# Tuning an antibody against a cupin domain protein

The starting design is an antibody Fv, a pair of heavy (VH) and light (VL) variable domains, set against a cupin domain protein from Planctomycetia. Every structure and every shift in binding described here is computed, and none has been checked by measurement.

Target: MAINHAPPAEIIHLQPLGAQIGSLKTHTLFKTDVMEAIRLVLPAGKQIAEHKAPGEITVQCLEGCVKFSVGETTHEMTAGDLLYLEAAQPHAVEALTDSSVLVTLILNKTH

Starting design: VH: QVQLVQSGAEVKKPGASVKVSCKAFGYTFTSSSIHWVRQAPGQGLEWVGWIRPDNGDTNYAQKFQGRVTMTRDTSISTAYMELSRLRSDDTAVYYCARATSGWQALDIWGQGTMVTVSS VL: DIQMTQSPSSVSASVGDRVTIACRASESILLGLNWYQQRPGKAPQLLIYAAFILESGVPSRFSGSGSGTDFTLTINSLQPEDFATYYCQQGVNGRSTFGGGTKLEIK

A model of the two together, with the target as the first chain:
Amino acid sequence: MAINHAPPAEIIHLQPLGAQIGSLKTHTLFKTDVMEAIRLVLPAGKQIAEHKAPGEITVQCLEGCVKFSVGETTHEMTAGDLLYLEAAQPHAVEALTDSSVLVTLILNKTH
Amino acid sequence: QVQLVQSGAEVKKPGASVKVSCKAFGYTFTSSSIHWVRQAPGQGLEWVGWIRPDNGDTNYAQKFQGRVTMTRDTSISTAYMELSRLRSDDTAVYYCARATSGWQALDIWGQGTMVTVSS
Amino acid sequence: DIQMTQSPSSVSASVGDRVTIACRASESILLGLNWYQQRPGKAPQLLIYAAFILESGVPSRFSGSGSGTDFTLTINSLQPEDFATYYCQQGVNGRSTFGGGTKLEIK
């Protein structure tokens, strides 16, 4: 299965994936000159090691439960929870249950 | 719809220079860096450098420092790479590619320009 | 500069096989690894960025994993169109480098 970027003005359906978390992979929803939206598809136990985003991000849990670490702080996020990070702020993610997460990134010009 | 279109193949003698163009379509040219990557026949990909079209800043691989010049003309959404003092081992396909701003992934590639250097 | 070591340099496989390709960075690049597919006579195409995110139109039989210095591209259930050369690339320090490539050939 391949997922194309959504065109502008078309609805992206972000209902829980449920069992599809086992078969889908993390993918891009759309990308423009200034922003990018990614759906993280995280089976239980999946980890994204500490890293930095290249711009400001919002992180919104769509389903399941994730452990979101920023510096010394760890948050447990469930469906409907949202946070944002400044650019280059180190963070890590661990799925405690089968989860999906919407990440929206504001892209800066390359330097 | 988004694409990079490069100038045609070039045949050059050793010691000459070549200038390859790369015209951008379907996106804001100044929003993303343009990278140049070459590939000698039967070989892998080799990064040459990048240019920021918004301000003209460049960064070149050490191997090409002093022989490559990257420029752009924002009025026609076109980037250029000039390689001087050509030698036979500069024979390659030269690609331009757009880097996504932020991740530095090369998501759109030109069709490539074959540059042949023969004595 | 950060050296990227890619292995194997070639692999023979059949349609339906699972293939794994490795890439190692000489120093940590966190998640800053990108994967490309190049079919014969064509320009490279982006497959995966940030180690694990599938680009537009890339089938889910492709996946990426790893962080730091060790990265893997996996192709599950190989298809005829997947016979190509694969490259890893990093650009995290403002100076890009590519792995040497892995040619995937039909057995």
């Amino acid at each position: 299965m391949a997922i194309n970027h959504a065109p502008p003005a078309e609805i992206i359906h972000l209902q829980p994936l449920g069992a599809q978390i086992g078969s889908l992979k993390t993918h891009t929803l759309f990308k423009t000159d200034v922003m990018e939206a990614i759906r993280l598809v995280l089976p239980a136990g999946k980890q994204i090691a500490e890293h930095k985003a290249p711009g400001e991000i919002t992180v919104q849990c769509l389903e399941g439960c994730v452990k979101f670490s920023v510096g010394e702080t760890t948050h447990e996020m469930t469906a409907g929870d949202l946070l944002y990070l400044e650019a280059a702020q180190p963070h890590a993610v661990e799925a405690l249950t089968d989860s999906s997460v919407l990440v929206t990134l504001i892209l800066n010009k390359t330097h | 719809q988004v694409q990079l279109v490069q100038s045609g193949a070039e045949v050059k003698k050793p010691g000459a220079s070549v200038k390859v163009s790369c015209k951008a379509f379907g996106y804001t040219f100044t929003s993303s860096s343009i990278h140049w990557v070459r590939q000698a026949p039967g070989q892998g990909l080799e990064w040459v450098g990048w240019i920021r079209p918004d301000n003209g800043d460049t960064n070149y691989a050490q191997k090409f420092q002093g022989r490559v010049t990257m420029t752009r003309d924002t009025s026609i959404s076109t980037a250029y790479m000039e390689l001087s003092r050509l030698r036979s081992d500069d024979t390659a396909v030269y690609y331009c590619a757009r880097a996504t701003s932020g991740w530095q992934a090369l998501d759109i590639w030109g069709q490539g320009t074959m540059v042949t250097v023969s004595s | 500069d950060i050296q990227m070591t890619q292995s194997p340099s070639s692999v023979s496989a059949s349609v339906g096989d699972r293939v794994t390709i490795a890439c190692r960075a000489s120093e940590s690049i966190l998640l800053g690894l990108n994967w490309y597919q190049q079919r014969p006579g064509k320009a490279p195409q982006l497959l995966i960025y940030a180690a694990f995110i599938l680009e537009s139109g890339v089938p889910s039989r492709f996946s990426g994993s790893g962080s730091g210095t060790d990265f893997t591209l996996t192709i599950n259930s190989l298809q005829p169109e997947d016979f190509a050369t694969y490259y890893c690339q990093q650009g995290v320090n403002g100076r890009s480098t590519f792995g040497g490539g892995t040619k995937l050939e039909i057995k």

Numbering runs sequentially along each chain and follows no standard antibody scheme.

VL lays its CDR-L2 loop along the target. VL L54 makes backbone hydrogen bonds with target T26 and T28, VL F52 rests against target T26, L40 and I48, and nearby framework residues reach the target's N-terminus. From CDR-H3, VH W103 touches target P54 and L105 and hydrogen bonds to target E36. VH D107 and VL E55 both form salt bridges with target K31.

Each step mutates the reference, meaning the best design so far, and is compared with it.

## 1. VL L54→Y

VL L54→Y is predicted to be favorable for binding the target. This CDR-L2 position keeps its contact with target K25 and its backbone bond to T26, but gives up target H27 and T28. Elsewhere, VL F52 gains target H51, VL L31 gains target A49, and VH S101 gains target L107. Since the tyrosine finds no new partner itself, the benefit may come from a small reseating of the Fv. This design becomes the reference.

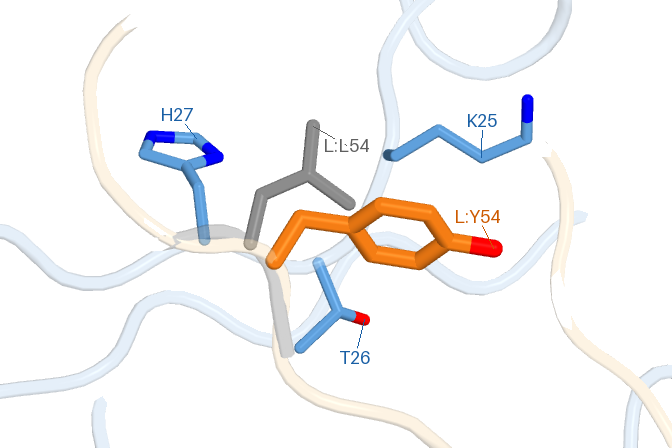
VL L54→Y, with the old side chain in gray, the new one in orange, and target K25, T26 and H27 in blue. The close-ups each come from a single predicted structure, whose polar contacts are dashed; the discussion ignores those that don't recur across predictions.

## 2. VL E55→M and VL V92→I

Basically, VL E55→M with VL V92→I pushes predicted binding sharply downward. Neutral methionine cannot keep the CDR-L2 salt bridge to target K31, and the bridge from VH D107 disappears too. VL position 92, in CDR-L3, has no lasting contact with the target before or after. Leaving the lysine without partners is a plausible cost, though the mutations are not tested separately. The reference stays.

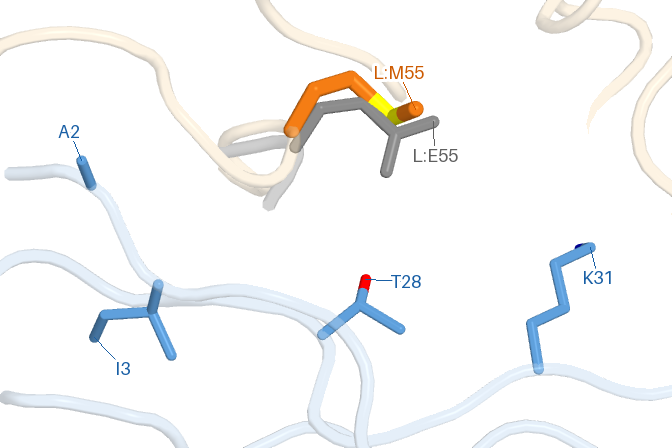
VL E55→M beside target A2, I3, T28 and K31.

## 3. VH S31→R

Once VH S31→R is introduced, the modelled interaction persists at about the same strength. The CDR-H1 serine hydrogen bonds to target D33. The longer arginine reaches the backbone of target D33 and L107 and leans on K109, while VH S101 loses target L107. The new contacts may only offset that loss and the cost of pinning down a flexible side chain. The mutation is not kept.

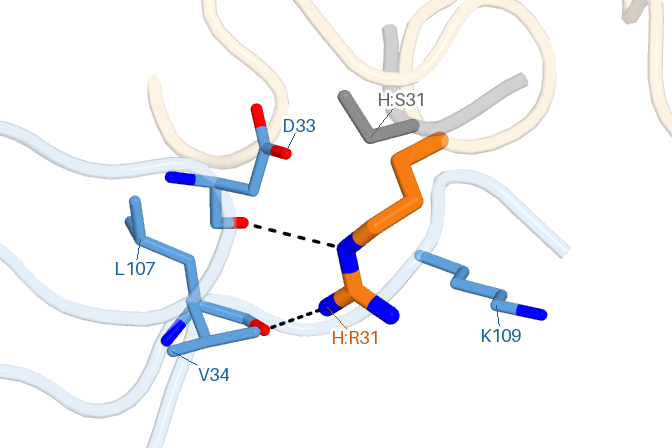
VH S31→R among target D33, V34, L107 and K109.

## 4. VH R52→S, VH S101→K, VL E55→W and VL S56→Q

After these four mutations, the binder is expected to hold the target more loosely than the reference does. In CDR-H2, the short VH S52 loses target T110. VH K101 adds hydrogen bonds to target K31 and D33, and VL Q56 touches target N4 as well as H5. VL W55 lies against target H5 and K31, but both salt bridges to that lysine vanish. As in step 2, lost charge pairing may contribute. The set is dropped.

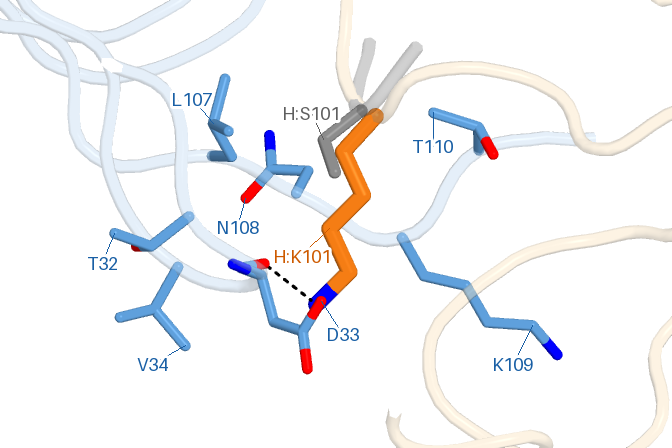
VH S101→K with target T32 to V34 and L107 to T110.

## 5. VH A105→Y, VH L106→F, VL G91→L and VL V92→I

The prediction for these four mutations in CDR-H3 and CDR-L3 is favorable. VH Y105 only grazes target K31, and the others make no sustained contact with the target. Their neighbors do change: VH T100 now rests on target K31, and the backbones of VH S101 and VH W103 hydrogen bond to it, while CDR-H1 loosens its contact with target D33. The added bulk may brace CDR-H3 against the lysine, but no single mutation can take the credit. All four enter the reference.

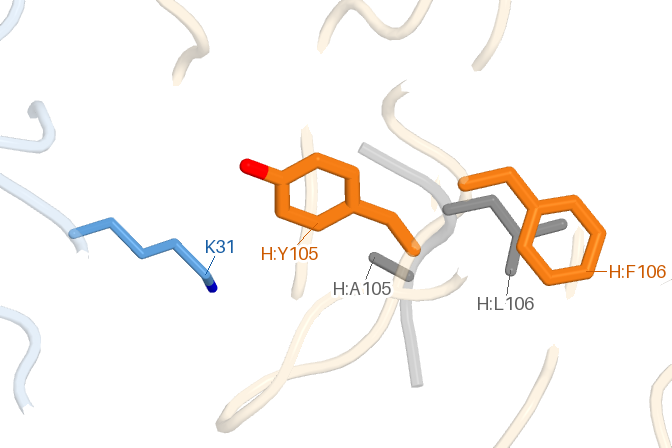
VH A105→Y and VH L106→F near target K31.

## 6. VH S31→D and VL F52→L

Together, VH S31→D and VL F52→L push computed binding far downward. The aspartate gains a salt bridge with target K109 but sits close to the like charge of target D33. The leucine keeps target T26 and I48 yet loses L40 and H51, which the broader phenylalanine ring reaches. VH W103 also slips off target I38 and L105. Repulsion, poorer hydrophobic packing or both could be responsible, and neither mutation is kept.

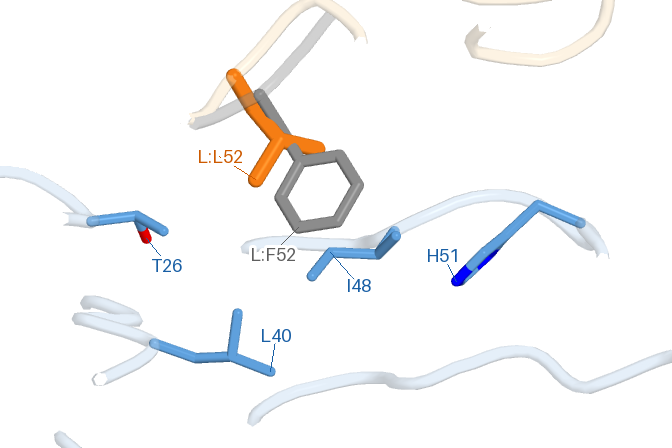
VL F52→L against target T26, L40, I48 and H51.

## 7. VH R52→I and VL Y54→L

Once VH R52→I and VL Y54→L are introduced, the predicted interaction weakens. The isoleucine settles against target H111, which the arginine only brushes. The restored leucine makes the same contacts as tyrosine with target K25 and T26, so local contacts explain little. Farther off, VH W103 loses target I38 and L105, and VL L31 loses target A49. The result fits the preference for tyrosine in step 1, although the VH mutation may share the blame. The reference is unchanged.

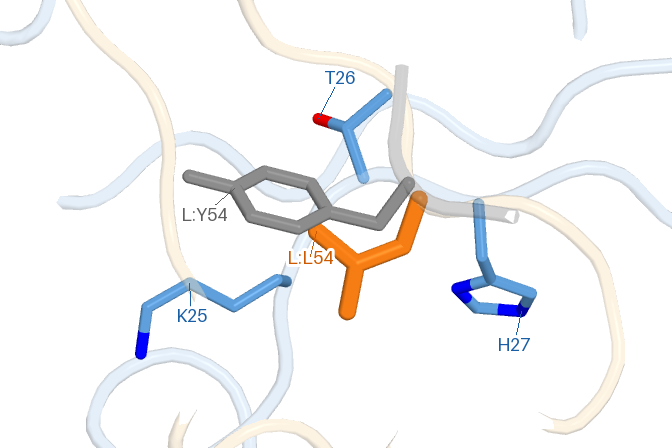
VL Y54→L alongside target K25, T26 and H27.

## 8. VH S31→H

After VH S31→H, the binder is predicted to hold on about as tightly as the reference does. In this reference the serine only skims target D33 and H111, whereas histidine rests on target D33 and hydrogen bonds to it. As with arginine, extra polar contact brings no clear gain, perhaps because it replaces equally good bonds to water. Serine stays.

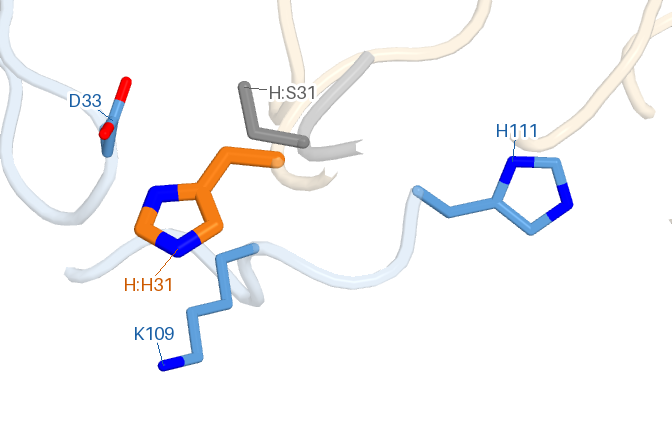
VH S31→H near target D33, K109 and H111.

## 9. VH S31→L, VH D54→N, VH S101→E and VH W103→L

This set of VH mutations is computed to be strongly unfavorable. VH L31 touches target D33, and VH N54 loses target H111, but the larger changes are in CDR-H3. VH E101 trades hydrogen bonds with target K31 and D33 for contact with K109. VH L103 retains target P54 and L105 while losing K31, E36, I38 and A53. Leucine cannot cover the area of a tryptophan ring, so a disrupted CDR-H3 is the likeliest cause, though it is not isolated here. All four are discarded.

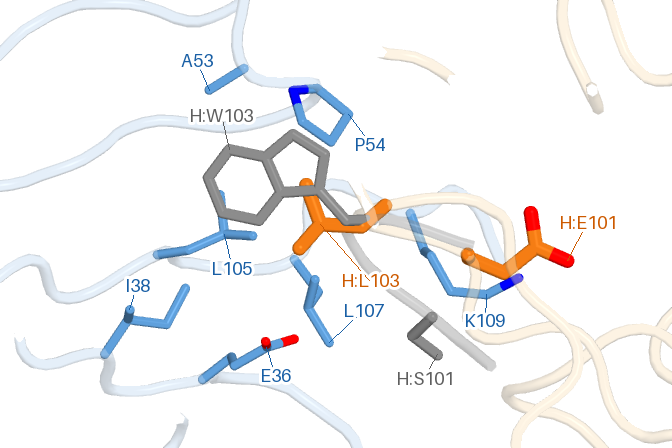
VH W103→L and VH S101→E with target E36, I38, A53, P54, L105, L107 and K109.

## 10. VH S101→G, VL L31→F, VL F52→M and VL I53→V

Basically, this combination sends predicted binding steeply downward. VH G101 loses the hydrogen bonds to target K31 and D33, possibly because glycine loosens the loop. VL M52 holds only target I48. In CDR-L1, VL F31 exchanges target A49 for I48, while VL V53 preserves the contacts with target H27 and I38. VH D107 regains its salt bridge to target K31, which apparently cannot make up for losses in both chains. The reference stands.

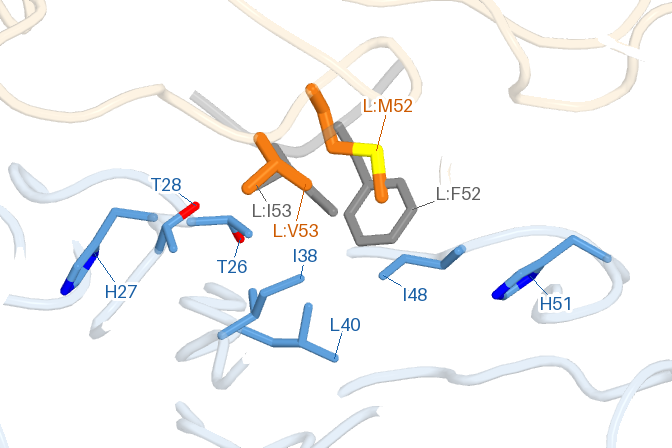
VL I53→V and VL F52→M facing target T26 to T28, I38, L40, I48 and H51.

## 11. VL F52→M

Once VL F52→M is introduced on its own, the modelled interaction weakens greatly. Phenylalanine spans target T26, L40, I48 and H51, whereas methionine reaches only I48. New hydrogen bonds near the target's N-terminus do not compensate. Both side chains are hydrophobic, so this isolated change suggests that the patch needs the breadth and rigidity of a flat ring. Phenylalanine stays.

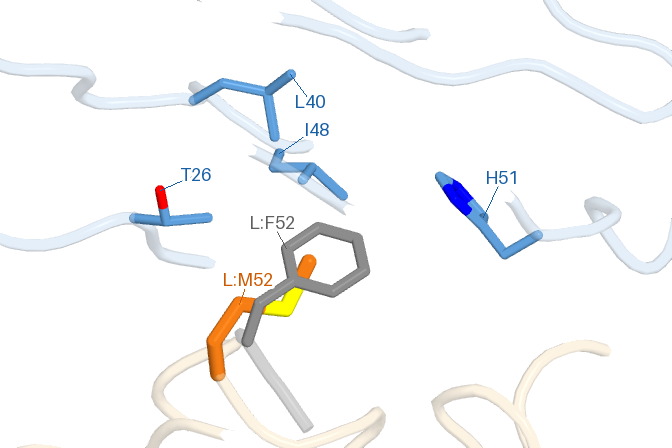
VL F52→M with target T26, L40, I48 and H51.

## 12. VL G32→V and VL E55→M

After VL G32→V and VL E55→M, the binder is expected to grip the target more tightly than the reference does. Neither new side chain has a stable target contact, and the glutamate's hydrogen bond to target H5 is lost. The visible gain is a backbone hydrogen bond from VH W103 to target E36, so the contacts offer only a partial explanation.

Compare step 2, where VL E55→M removes a salt bridge. Here the glutamate is no longer paired with target K31, which CDR-H3 now holds, so replacing it probably costs less. Both mutations join the reference.

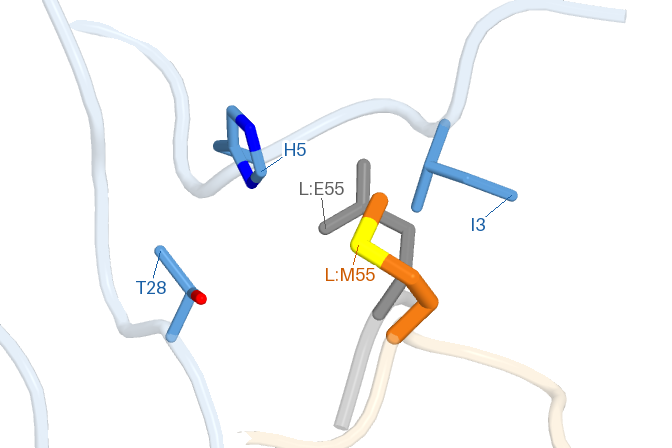
VL E55→M near target I3, H5 and T28.

## 13. VH G102→A and VL F52→M

VH G102→A with VL F52→M is predicted to be highly unfavorable. The variant cannot be placed reliably on the target, so its contacts are unknown. In the reference, VH G102 lightly touches target K31, E36, P54, L105 and L107, where even a methyl group might crowd the loop. However, VL F52→M is already damaging alone, which leaves the alanine's effect uncertain. Neither is kept.

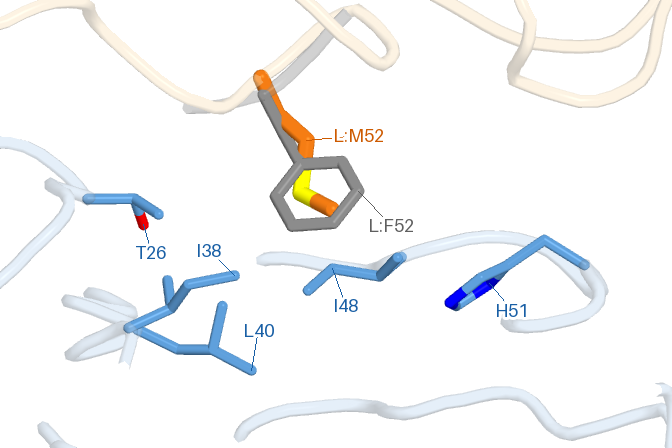
VL F52→M shown with target T26, I38, L40, I48 and H51.

## 14. VH T100→L

VH T100→L drives computed binding a long way down. Leucine still touches target K31, as threonine does, but its CDR-H3 neighbors suffer. VH S101 loses its bond to the backbone of target D33, and VH W103 loses both its bond and its packing with target E36. The small, polar, beta-branched threonine seems to support a loop shape that leucine disturbs. Threonine stays.

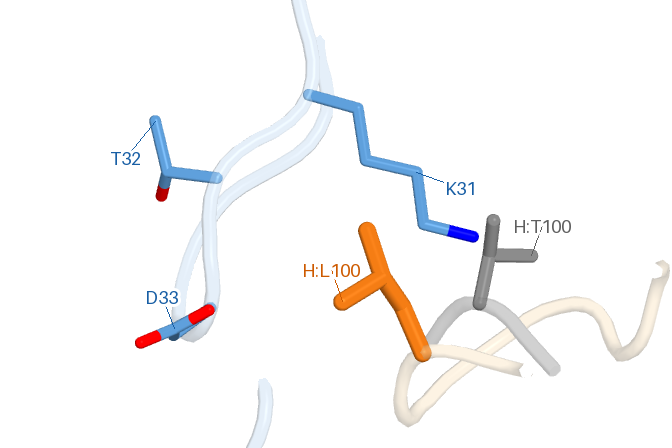
VH T100→L beside target K31, T32 and D33.

## 15. VH D107→V and VL F52→T

Once VH D107→V and VL F52→T are introduced, the predicted interaction weakens severely. No trustworthy bound arrangement emerges, so only the old contacts offer clues. VH D107 has no persistent target contact in the reference, while VL F52 covers a patch that threonine is probably too small to fill. That fits the other replacements of the ring, though the aspartate could also matter to the shape of CDR-H3. The pair is dropped.

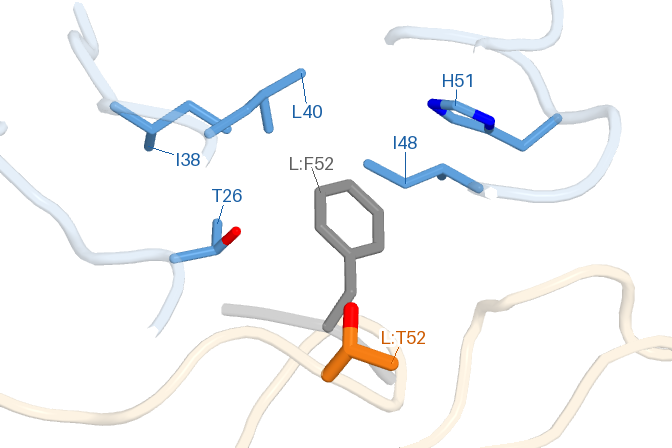
VL F52→T, laid onto the reference's pose, with target T26, I38, L40, I48 and H51.

## What this target wants from a binder

The best design comes from step 12 and is predicted to bind far better than the start, with a confidently modelled interface. It carries VH A105→Y and L106→F, along with VL G32→V, L54→Y, E55→M, G91→L and V92→I.

Final design: VH: QVQLVQSGAEVKKPGASVKVSCKAFGYTFTSSSIHWVRQAPGQGLEWVGWIRPDNGDTNYAQKFQGRVTMTRDTSISTAYMELSRLRSDDTAVYYCARATSGWQYFDIWGQGTMVTVSS VL: DIQMTQSPSSVSASVGDRVTIACRASESILLVLNWYQQRPGKAPQLLIYAAFIYMSGVPSRFSGSGSGTDFTLTINSLQPEDFATYYCQQLINGRSTFGGGTKLEIK

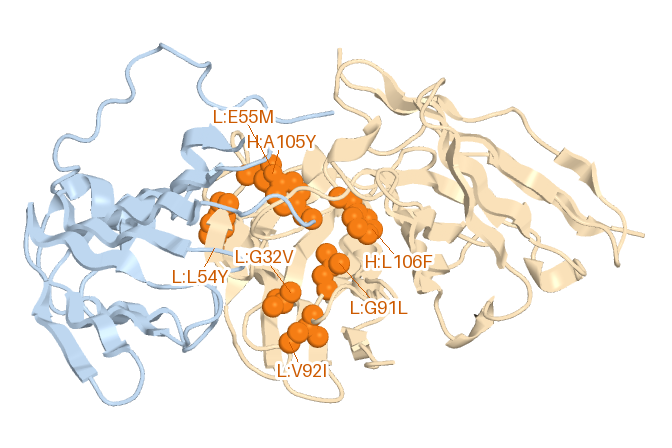
The whole final complex, with the target in pale blue, the binder in pale orange and the side chains that differ from the start as orange spheres.

The predictions favor an interface built on CDR-L2 and CDR-H3. In CDR-L2, the clearest requirement is the aromatic ring of VL F52 across target T26, L40, I48 and H51. Beside it, VL I53 supplies aliphatic contact with target H27 and I38, and tyrosine is preferred to leucine at VL position 54, where the backbone pairs with target T26.

In CDR-H3, they favor small polar residues at VH T100 and S101, holding target K31 and D33, and the large ring of VH W103 over target E36, A53, P54 and L105. Bulkier residues at VH 105 and 106 and VL 91 and 92 help as a group, probably by supporting the loop. Extra polar contacts from VH position 31 bring little.

The changes to avoid are replacing the VL F52 ring with a smaller or more flexible side chain, disturbing the stretch from VH T100 to W103, and removing the salt bridges to target K31 before other contacts hold that lysine.